Designing a nanobody against PTS sugar transporter subunit IIA

Our target is subunit IIA of a PTS sugar transporter from Lactobacillaceae, part of the bacterial system that couples sugar uptake to phosphorylation. The site we are looking at combines helices and loops, with nonpolar side chains lying among charged ones.

Here is the target sequence: MKDYETRDNLFRSICNELENKHVIKKNFVEQLEEREKVSSTAFGRVAIPHSLQMDALKTQGYIALSPKGIKWGDNENEVNLVFLLAVNKNNKSSYRNIFDDLSQIAVDPKNIVLLIHTKTYKEFIDKLASLL

And here is our starting binder, a nanobody: QVQLQESGGGLVQAGGSLRLSCAASGTSLSSLLSGWYRQAPGKEREFVATILRLGLTNYADSVKGRFTISRDNAKNTVYLQMNSLKPEDTAVYYCAVEDFDGLLKFYWGQGTQVTVSS

Folding the sequences together gives this model.
Amino acid sequence: MKDYETRDNLFRSICNELENKHVIKKNFVEQLEEREKVSSTAFGRVAIPHSLQMDALKTQGYIALSPKGIKWGDNENEVNLVFLLAVNKNNKSSYRNIFDDLSQIAVDPKNIVLLIHTKTYKEFIDKLASLL
Amino acid sequence: QVQLQESGGGLVQAGGSLRLSCAASGTSLSSLLSGWYRQAPGKEREFVATILRLGLTNYADSVKGRFTISRDNAKNTVYLQMNSLKPEDTAVYYCAVEDFDGLLKFYWGQGTQVTVSS
């Protein structure tokens, strides 16, 4: 679990990892920033940053959990749960279920409190499933 | 094909109110990120308000407390209630939705003019 102060720090850290794993191209950070300029992808303490270009090398999600909270751009939102989505447009998937699940988590701040107290990936996934 | 039709714009004096409507066809707004954006002359388009499936909302700081976004799922329509209007609110207001089904696509309406006179 990494400590991220800002959205920019988070994007750079995650994108460096995904690029090293050949999931994204170098320009993915710029694409994420372009989408955030349209409107924040943060709702409550949950965010789903993504690109509208859909030109990632692979379709993959990346989950970041930050108990201290991440300052999400110039907005006042502090985000604790991030689901970053890289999309290859040739993957014919629907992301609506992910969006619906994250919205259900975000509507009640108590859900975030429960999730930030988990210690392992398995504990996090089990707790997340119980809240859905 | 997703289509968005805005209505409700017009000329209003400062302190007045307007209600914008955005009727959607070709998709259900209940499953999408819906929102209002605006562009004043000589400025970049800016976010005004967004609403999620379960009613979570975000507002730009400049409109908090004055504007309210809402959705009527039966009419497949999203609204922007604008109260206590200021000359600074003068802009073309756009309805937009982001569809997460298949392709992460943004769909924009044509825009409706709101003019607030002092």

We number residues sequentially along each chain, without an antibody numbering scheme. All the structures and binding effects that follow come from computation, and none has been measured. Each trial makes one or more swaps in the best design so far and is compared with it.

1. We begin in CDR3 with p.Leu104Lys, and predicted binding is reduced. The leucine rests against the target's His50, Met54, Val87 and Tyr95, whereas the lysine only grazes target Leu52 and Gln53. Contacts elsewhere with target Tyr95 and Arg96 go too. A charged tip probably suits this largely nonpolar patch poorly, and we keep the leucine.

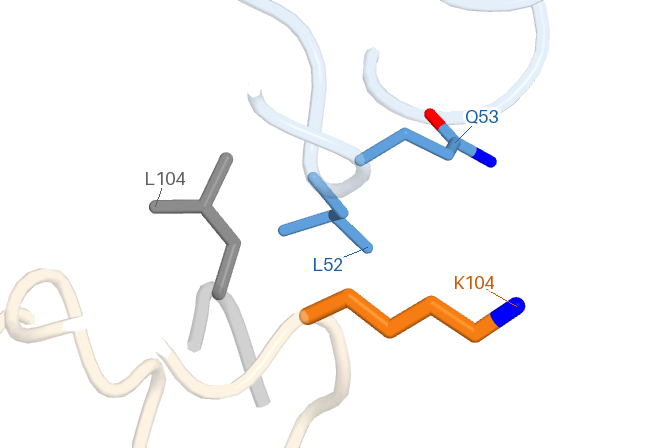
The swap p.Leu104Lys, with the old binder laid onto the new pose, shows the old side chain in gray, the new in orange, and target Leu52 and Gln53 in blue. In every panel, a dashed line is a polar contact in that particular model; a bond that most other predictions lack is treated as absent in the text.

2. With p.Leu104Val, predicted binding is essentially unchanged. Of the leucine's partners, the shorter valine retains only target Met54, while binder Leu103 picks up target Lys89. So a smaller side chain seems acceptable here if it stays nonpolar. We stay with the starting design.

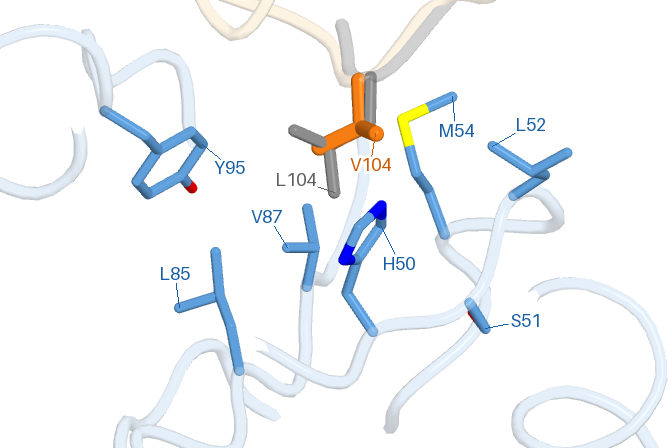
Here is p.Leu104Val among target residues including His50, Met54, Val87 and Tyr95.

3. In CDR2, p.Leu52Thr leaves predicted binding about the same. Threonine meets the rings of target Phe43 and Phe99 as leucine does, which may be why it is tolerated, although binder Thr50 and Asn58 lose touch with Phe43. The swap is not carried forward.

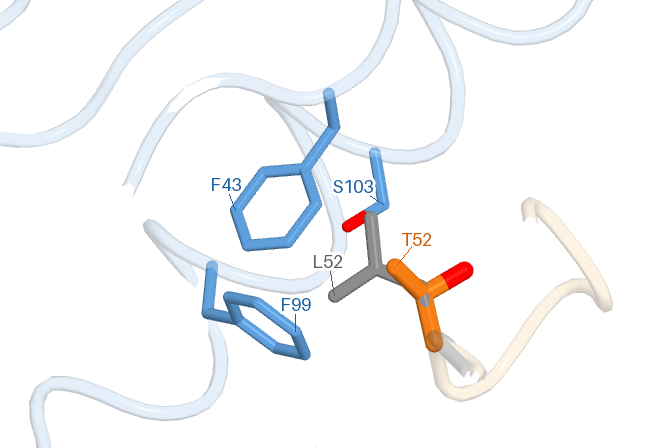
We see p.Leu52Thr beside target Phe43, Phe99 and Ser103.

4. Next comes p.Leu54Tyr, also in CDR2, and predicted binding is improved. The leucine lies along a target helix, against Ser103, Gln104 and Val107. Tyrosine keeps the first two and adds a hydrogen bond to Gln104. A ring with a hydroxyl plausibly suits this partly polar surface, even though some binder contacts with target Tyr95 and Arg96 are lost. This becomes the best design so far.

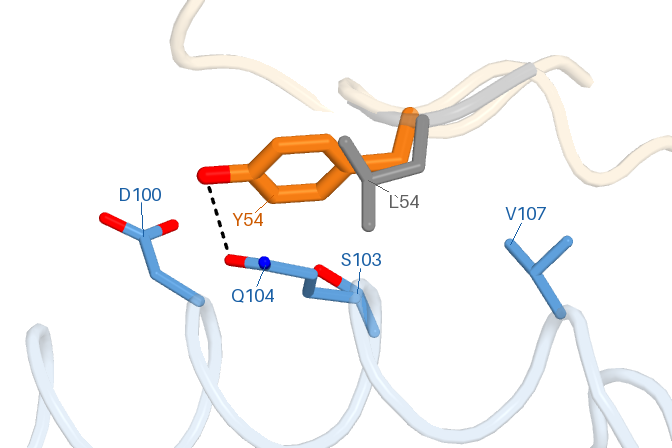
The swap p.Leu54Tyr is shown with target Asp100, Ser103, Gln104 and Val107.

5. In CDR1, p.Leu33Tyr greatly reduces predicted binding. Leucine sits against target Phe43, but tyrosine gives that up and merely brushes target Arg35 and Thr41. Farther off, binder Asp61 and Lys64 approach target Glu76. This suggests that the larger ring fits badly and shifts the binder, and we drop the swap.

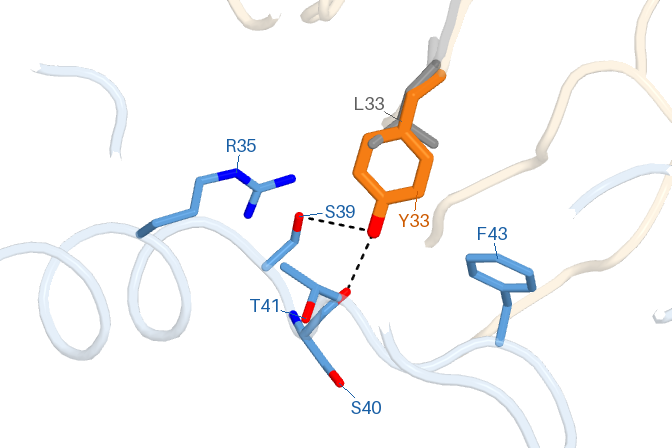
Target Arg35, Thr41 and Phe43 are among the residues around p.Leu33Tyr.

6. For the pair p.Tyr54Leu/p.Gly102Glu, predicted binding is reduced. Leucine still contacts target Ser103 and Gln104 but cannot make the tyrosine's hydrogen bond. In CDR3, the glutamate keeps the glycine's backbone hydrogen bond to target Lys92. Undoing the swap of trial 4 probably contributes, while the glutamate's share is unknown. Neither swap is kept.

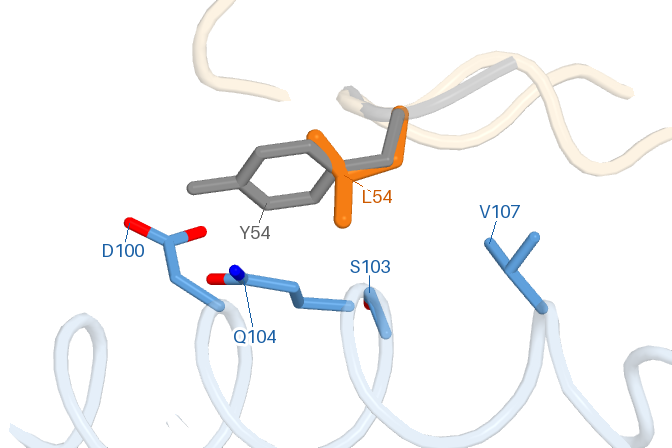
This view shows p.Tyr54Leu against target Asp100, Ser103, Gln104 and Val107.

7. With p.Arg53Tyr/p.Leu56Arg in CDR2, predicted binding is sharply reduced. Beforehand, Arg53 forms a salt bridge with target Asp100, and Leu56 lies against target Phe43 and Ala106. The variant cannot be placed reliably on the target, so we have no new contacts to read. Removing the bridge, putting charge on a nonpolar patch, or both could be responsible. We discard the pair.

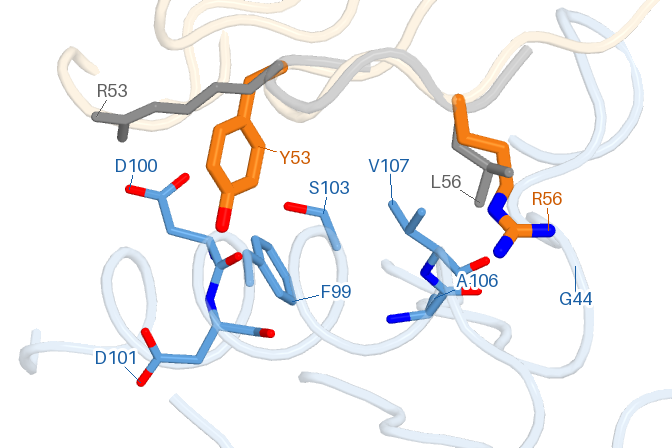
The p.Arg53Tyr/p.Leu56Arg variant is laid onto the earlier design's pose, near target Phe99, Asp100, Ala106 and Val107.

8. Back in CDR1, p.Leu33Pro improves predicted binding. The contact at this position moves from target Phe43 to Phe99, and binder Ser31 gains hydrogen bonds to target Arg96, while binder Thr50 and Asn58 come away from Phe43. Proline is compact and nonpolar and restricts the backbone, so it may settle the loop where tyrosine seems too bulky. The best design so far now carries Pro33 and Tyr54.

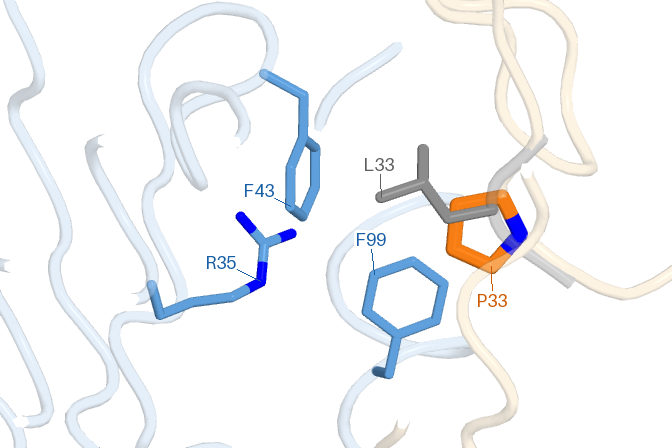
Here p.Leu33Pro appears with target Arg35, Phe43 and Phe99.

9. In CDR3 we have p.Phe100Arg, and predicted binding is greatly reduced. The phenylalanine nestles against target His50 and Phe99, while the arginine variant yields no trustworthy arrangement of the complex. The likely reading is that these target rings favor a nonpolar partner over a flexible, charged one. Binder Phe100 stays.

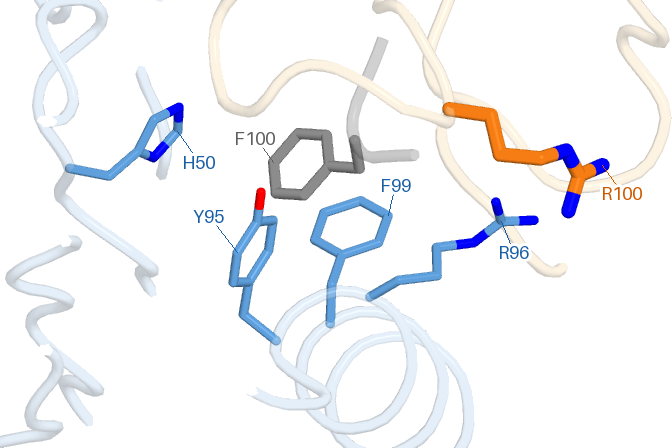
The p.Phe100Arg variant is overlaid on the earlier design's pose, with target His50, Tyr95, Arg96 and Phe99.

10. Adding a methyl group through p.Gly102Ala reduces predicted binding. In the best design so far, the glycine makes a backbone hydrogen bond to target Tyr95, and with alanine the partner becomes target Lys92. The loop may sit differently, but that exchange alone does not explain the loss. We set the alanine aside.

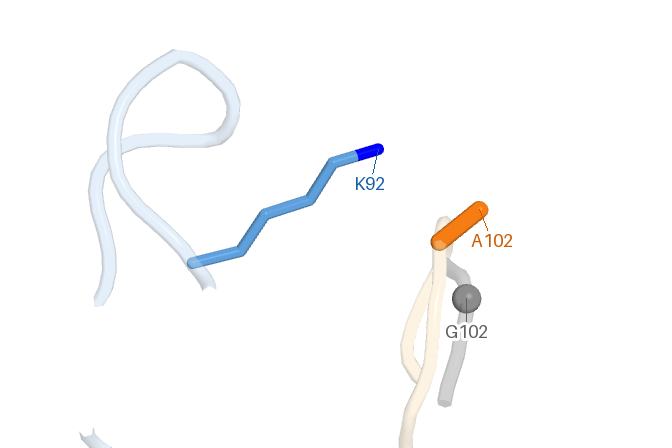
We see p.Gly102Ala next to target Lys92.

11. After the charge reversal p.Arg53Glu, predicted binding is roughly unchanged. The salt bridge to target Asp100 disappears, but so does the arginine's closeness to the like charge of target Arg96. Meanwhile, Arg96 trades its hydrogen bonds with binder Ser31 for others with Thr27, Ser28 and Ser30. These effects may cancel, and the bridge appears dispensable. We retain the arginine.

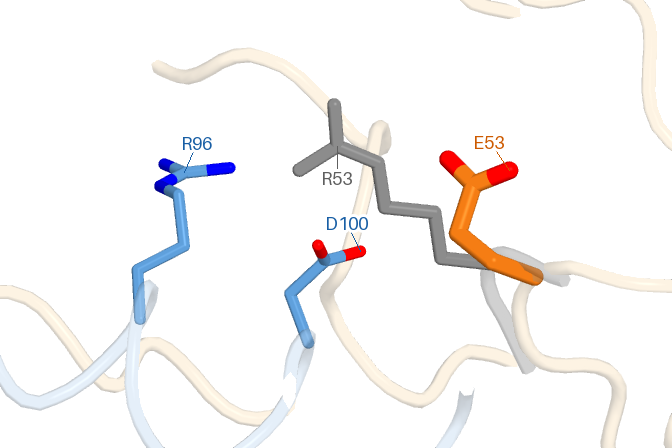
Target Arg96 and Asp100 are drawn beside p.Arg53Glu.

12. The pair p.Ser31Ile/p.Leu103Asn leaves predicted binding about level. Isoleucine replaces the serine's hydrogen bonds to target Arg96 with simple packing. Leu103 leans on target Met54, whereas asparagine only skims that area. The contacts do not tell us why these losses cost so little, and neither swap goes forward.

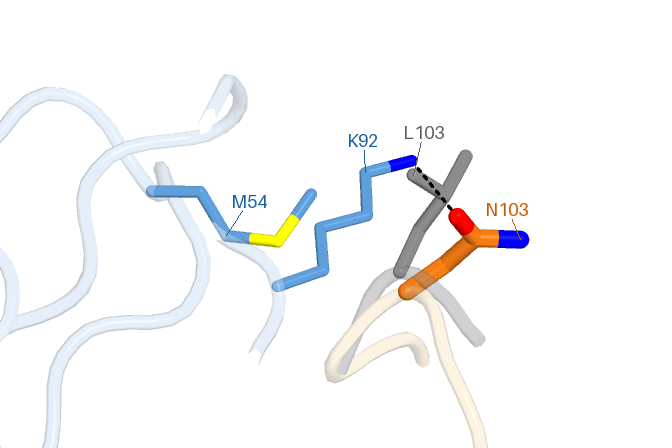
The swap p.Leu103Asn is shown near target Met54 and Lys92.

13. With p.Ser31Asp/p.Lys105Val, predicted binding is reduced. Aspartate forms a salt bridge with target Arg96 in place of the serine's hydrogen bonds. The lysine's faint contact with target Leu52 vanishes, and binder Trp108 leaves target Val38. We cannot assign the loss to either swap, but a new salt bridge evidently guarantees no gain. Both are dropped.

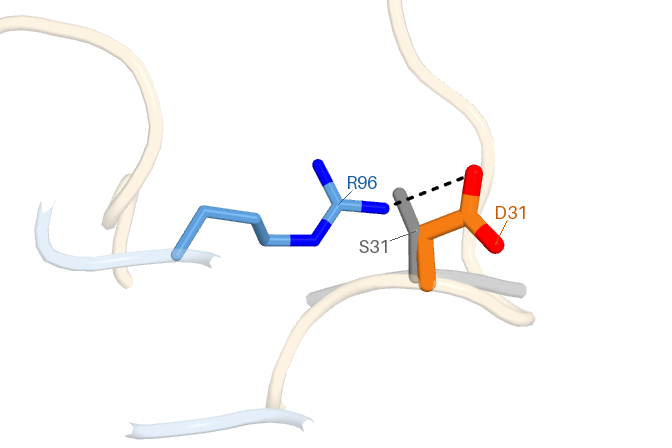
Here is p.Ser31Asp with target Arg96.

14. Returning to CDR2, p.Leu56Asp reduces predicted binding by a wide margin. The leucine covers target Phe43, Ala106 and Val107, and the aspartate variant has no dependable placement. A charge is costly to strip of water, and these nonpolar side chains offer little in return, which could also account for the arginine variant in trial 7. We keep Leu56.

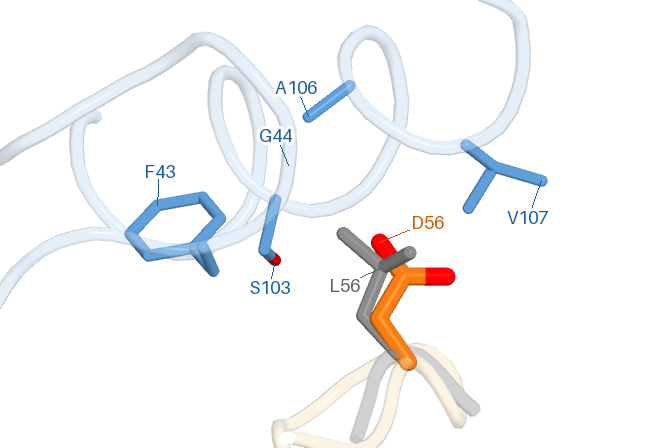
The p.Leu56Asp variant is superimposed on the earlier design's pose, by target Phe43, Ala106 and Val107.

15. For p.Ser31Trp/p.Leu104Thr, predicted binding is reduced. Tryptophan lies against target Arg96 without the serine's hydrogen bonds. Threonine keeps target Met54 and gains target Leu52, but loses Val87 and Tyr95. Lost hydrogen bonds or added polarity at the nonpolar patch could each matter, and we take neither swap forward.

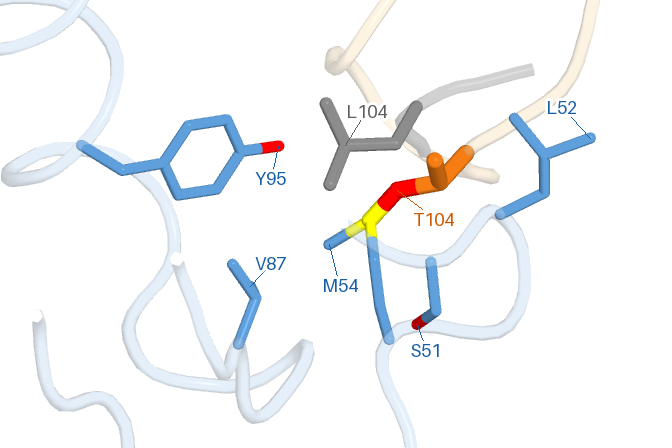
This view shows p.Leu104Thr with target Ser51, Leu52, Met54, Val87 and Tyr95.

16. Combining p.Leu32Ile/p.Gly102Lys reduces predicted binding. The leucine's light touch on target Arg96 and the glycine's backbone hydrogen bond to target Tyr95 both go, and neither replacement finds a lasting partner. Binder Leu104 also slips off target Val87. CDR3 may be displaced, though we cannot separate the two swaps. The best design so far stands.

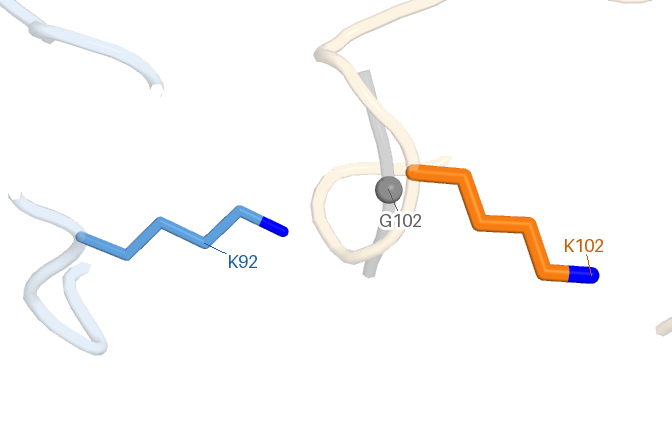
Target Lys92 is drawn alongside p.Gly102Lys.

17. With the CDR3 charge reversal p.Asp101Arg, predicted binding is reduced. The aspartate forms a salt bridge with target Arg96. Arginine bridges to target Asp100 instead, while lying against Arg96 and making a backbone hydrogen bond to it. Binder Ser31 loses its own bonds to Arg96, and that loss, or the crowding of positive charges, may outweigh the gains. The aspartate stays.

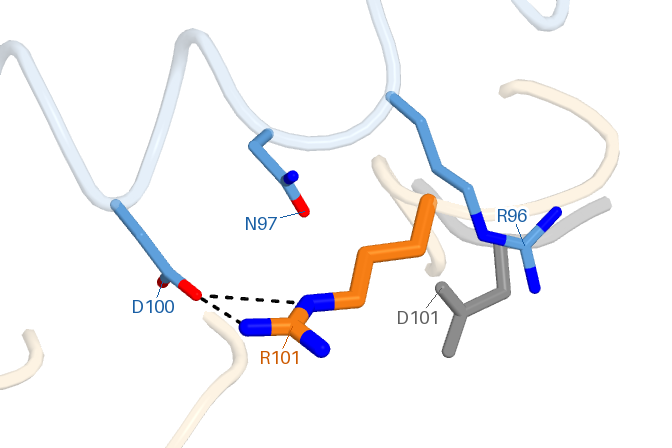
We see p.Asp101Arg beside target Arg96, Asn97 and Asp100.

18. For p.Gly102Ile/p.Leu104Ile, predicted binding is improved. Ile102 rests against target Lys92, replacing the glycine's backbone bond to target Tyr95, and Ile104 holds target Met54 and Tyr95 while releasing Val87. Elsewhere, binder Arg53 and Tyr54 close in on target Asp100, with Tyr54 adding a hydrogen bond, while binder Ser31 loses its bonds to target Arg96. The gain may reflect a resettling of the wider interface, and neither swap can take the credit alone. We keep both.

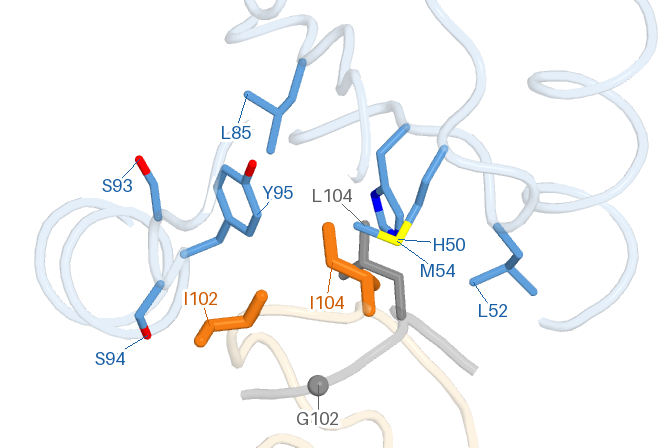
The pair p.Gly102Ile/p.Leu104Ile appears among target residues including His50, Met54, Ser93 and Tyr95.

The best design overall therefore carries p.Leu33Pro/p.Leu54Tyr/p.Gly102Ile/p.Leu104Ile. Its predicted binding is greatly improved over the start, and its interface is modelled with confidence.

Here is its sequence: QVQLQESGGGLVQAGGSLRLSCAASGTSLSSLPSGWYRQAPGKEREFVATILRYGLTNYADSVKGRFTISRDNAKNTVYLQMNSLKPEDTAVYYCAVEDFDILIKFYWGQGTQVTVSS

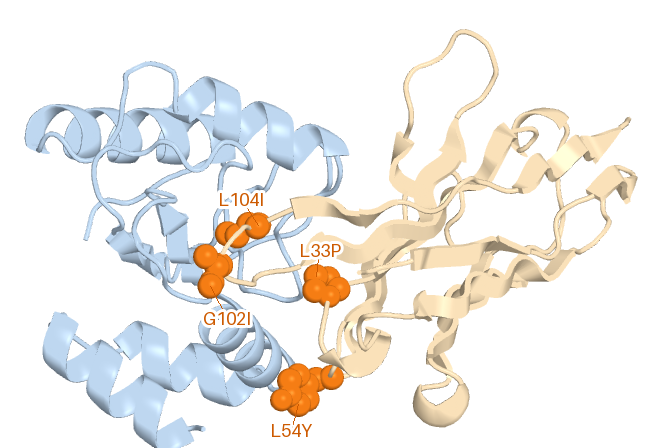
The whole final complex shows the target in pale blue and the binder in pale orange, with side chains that differ from the start as orange spheres.

So what does this target want from a binder? The predictions favor nonpolar cover for target Phe43, Phe99 and their neighbors, supplied by binder Leu56, the aromatic Phe100, a compact Pro33, and Leu52, where threonine is tolerated. At binder position 54 they favor tyrosine, which can both pack and hydrogen bond along the helix bearing target Asp100 and Gln104. In CDR3 they favor an aliphatic residue at 104, facing target Met54 and Tyr95, with isoleucines at 102 and 104 supported as a pair.

Around these, binder Tyr37, Phe47, Glu98 and Phe106 together engage target Arg35, Val38, Ser39 and His50, though no trial tests them. The salt bridge from binder Arg53 seems optional. The predictions argue against charge at binder position 56, arginine at 100 or 101, lysine at 104, tyrosine at 33, and alanine on its own at 102. On the whole, they favor well-fitted nonpolar contacts, with hydrogen bonds alongside, over added salt bridges.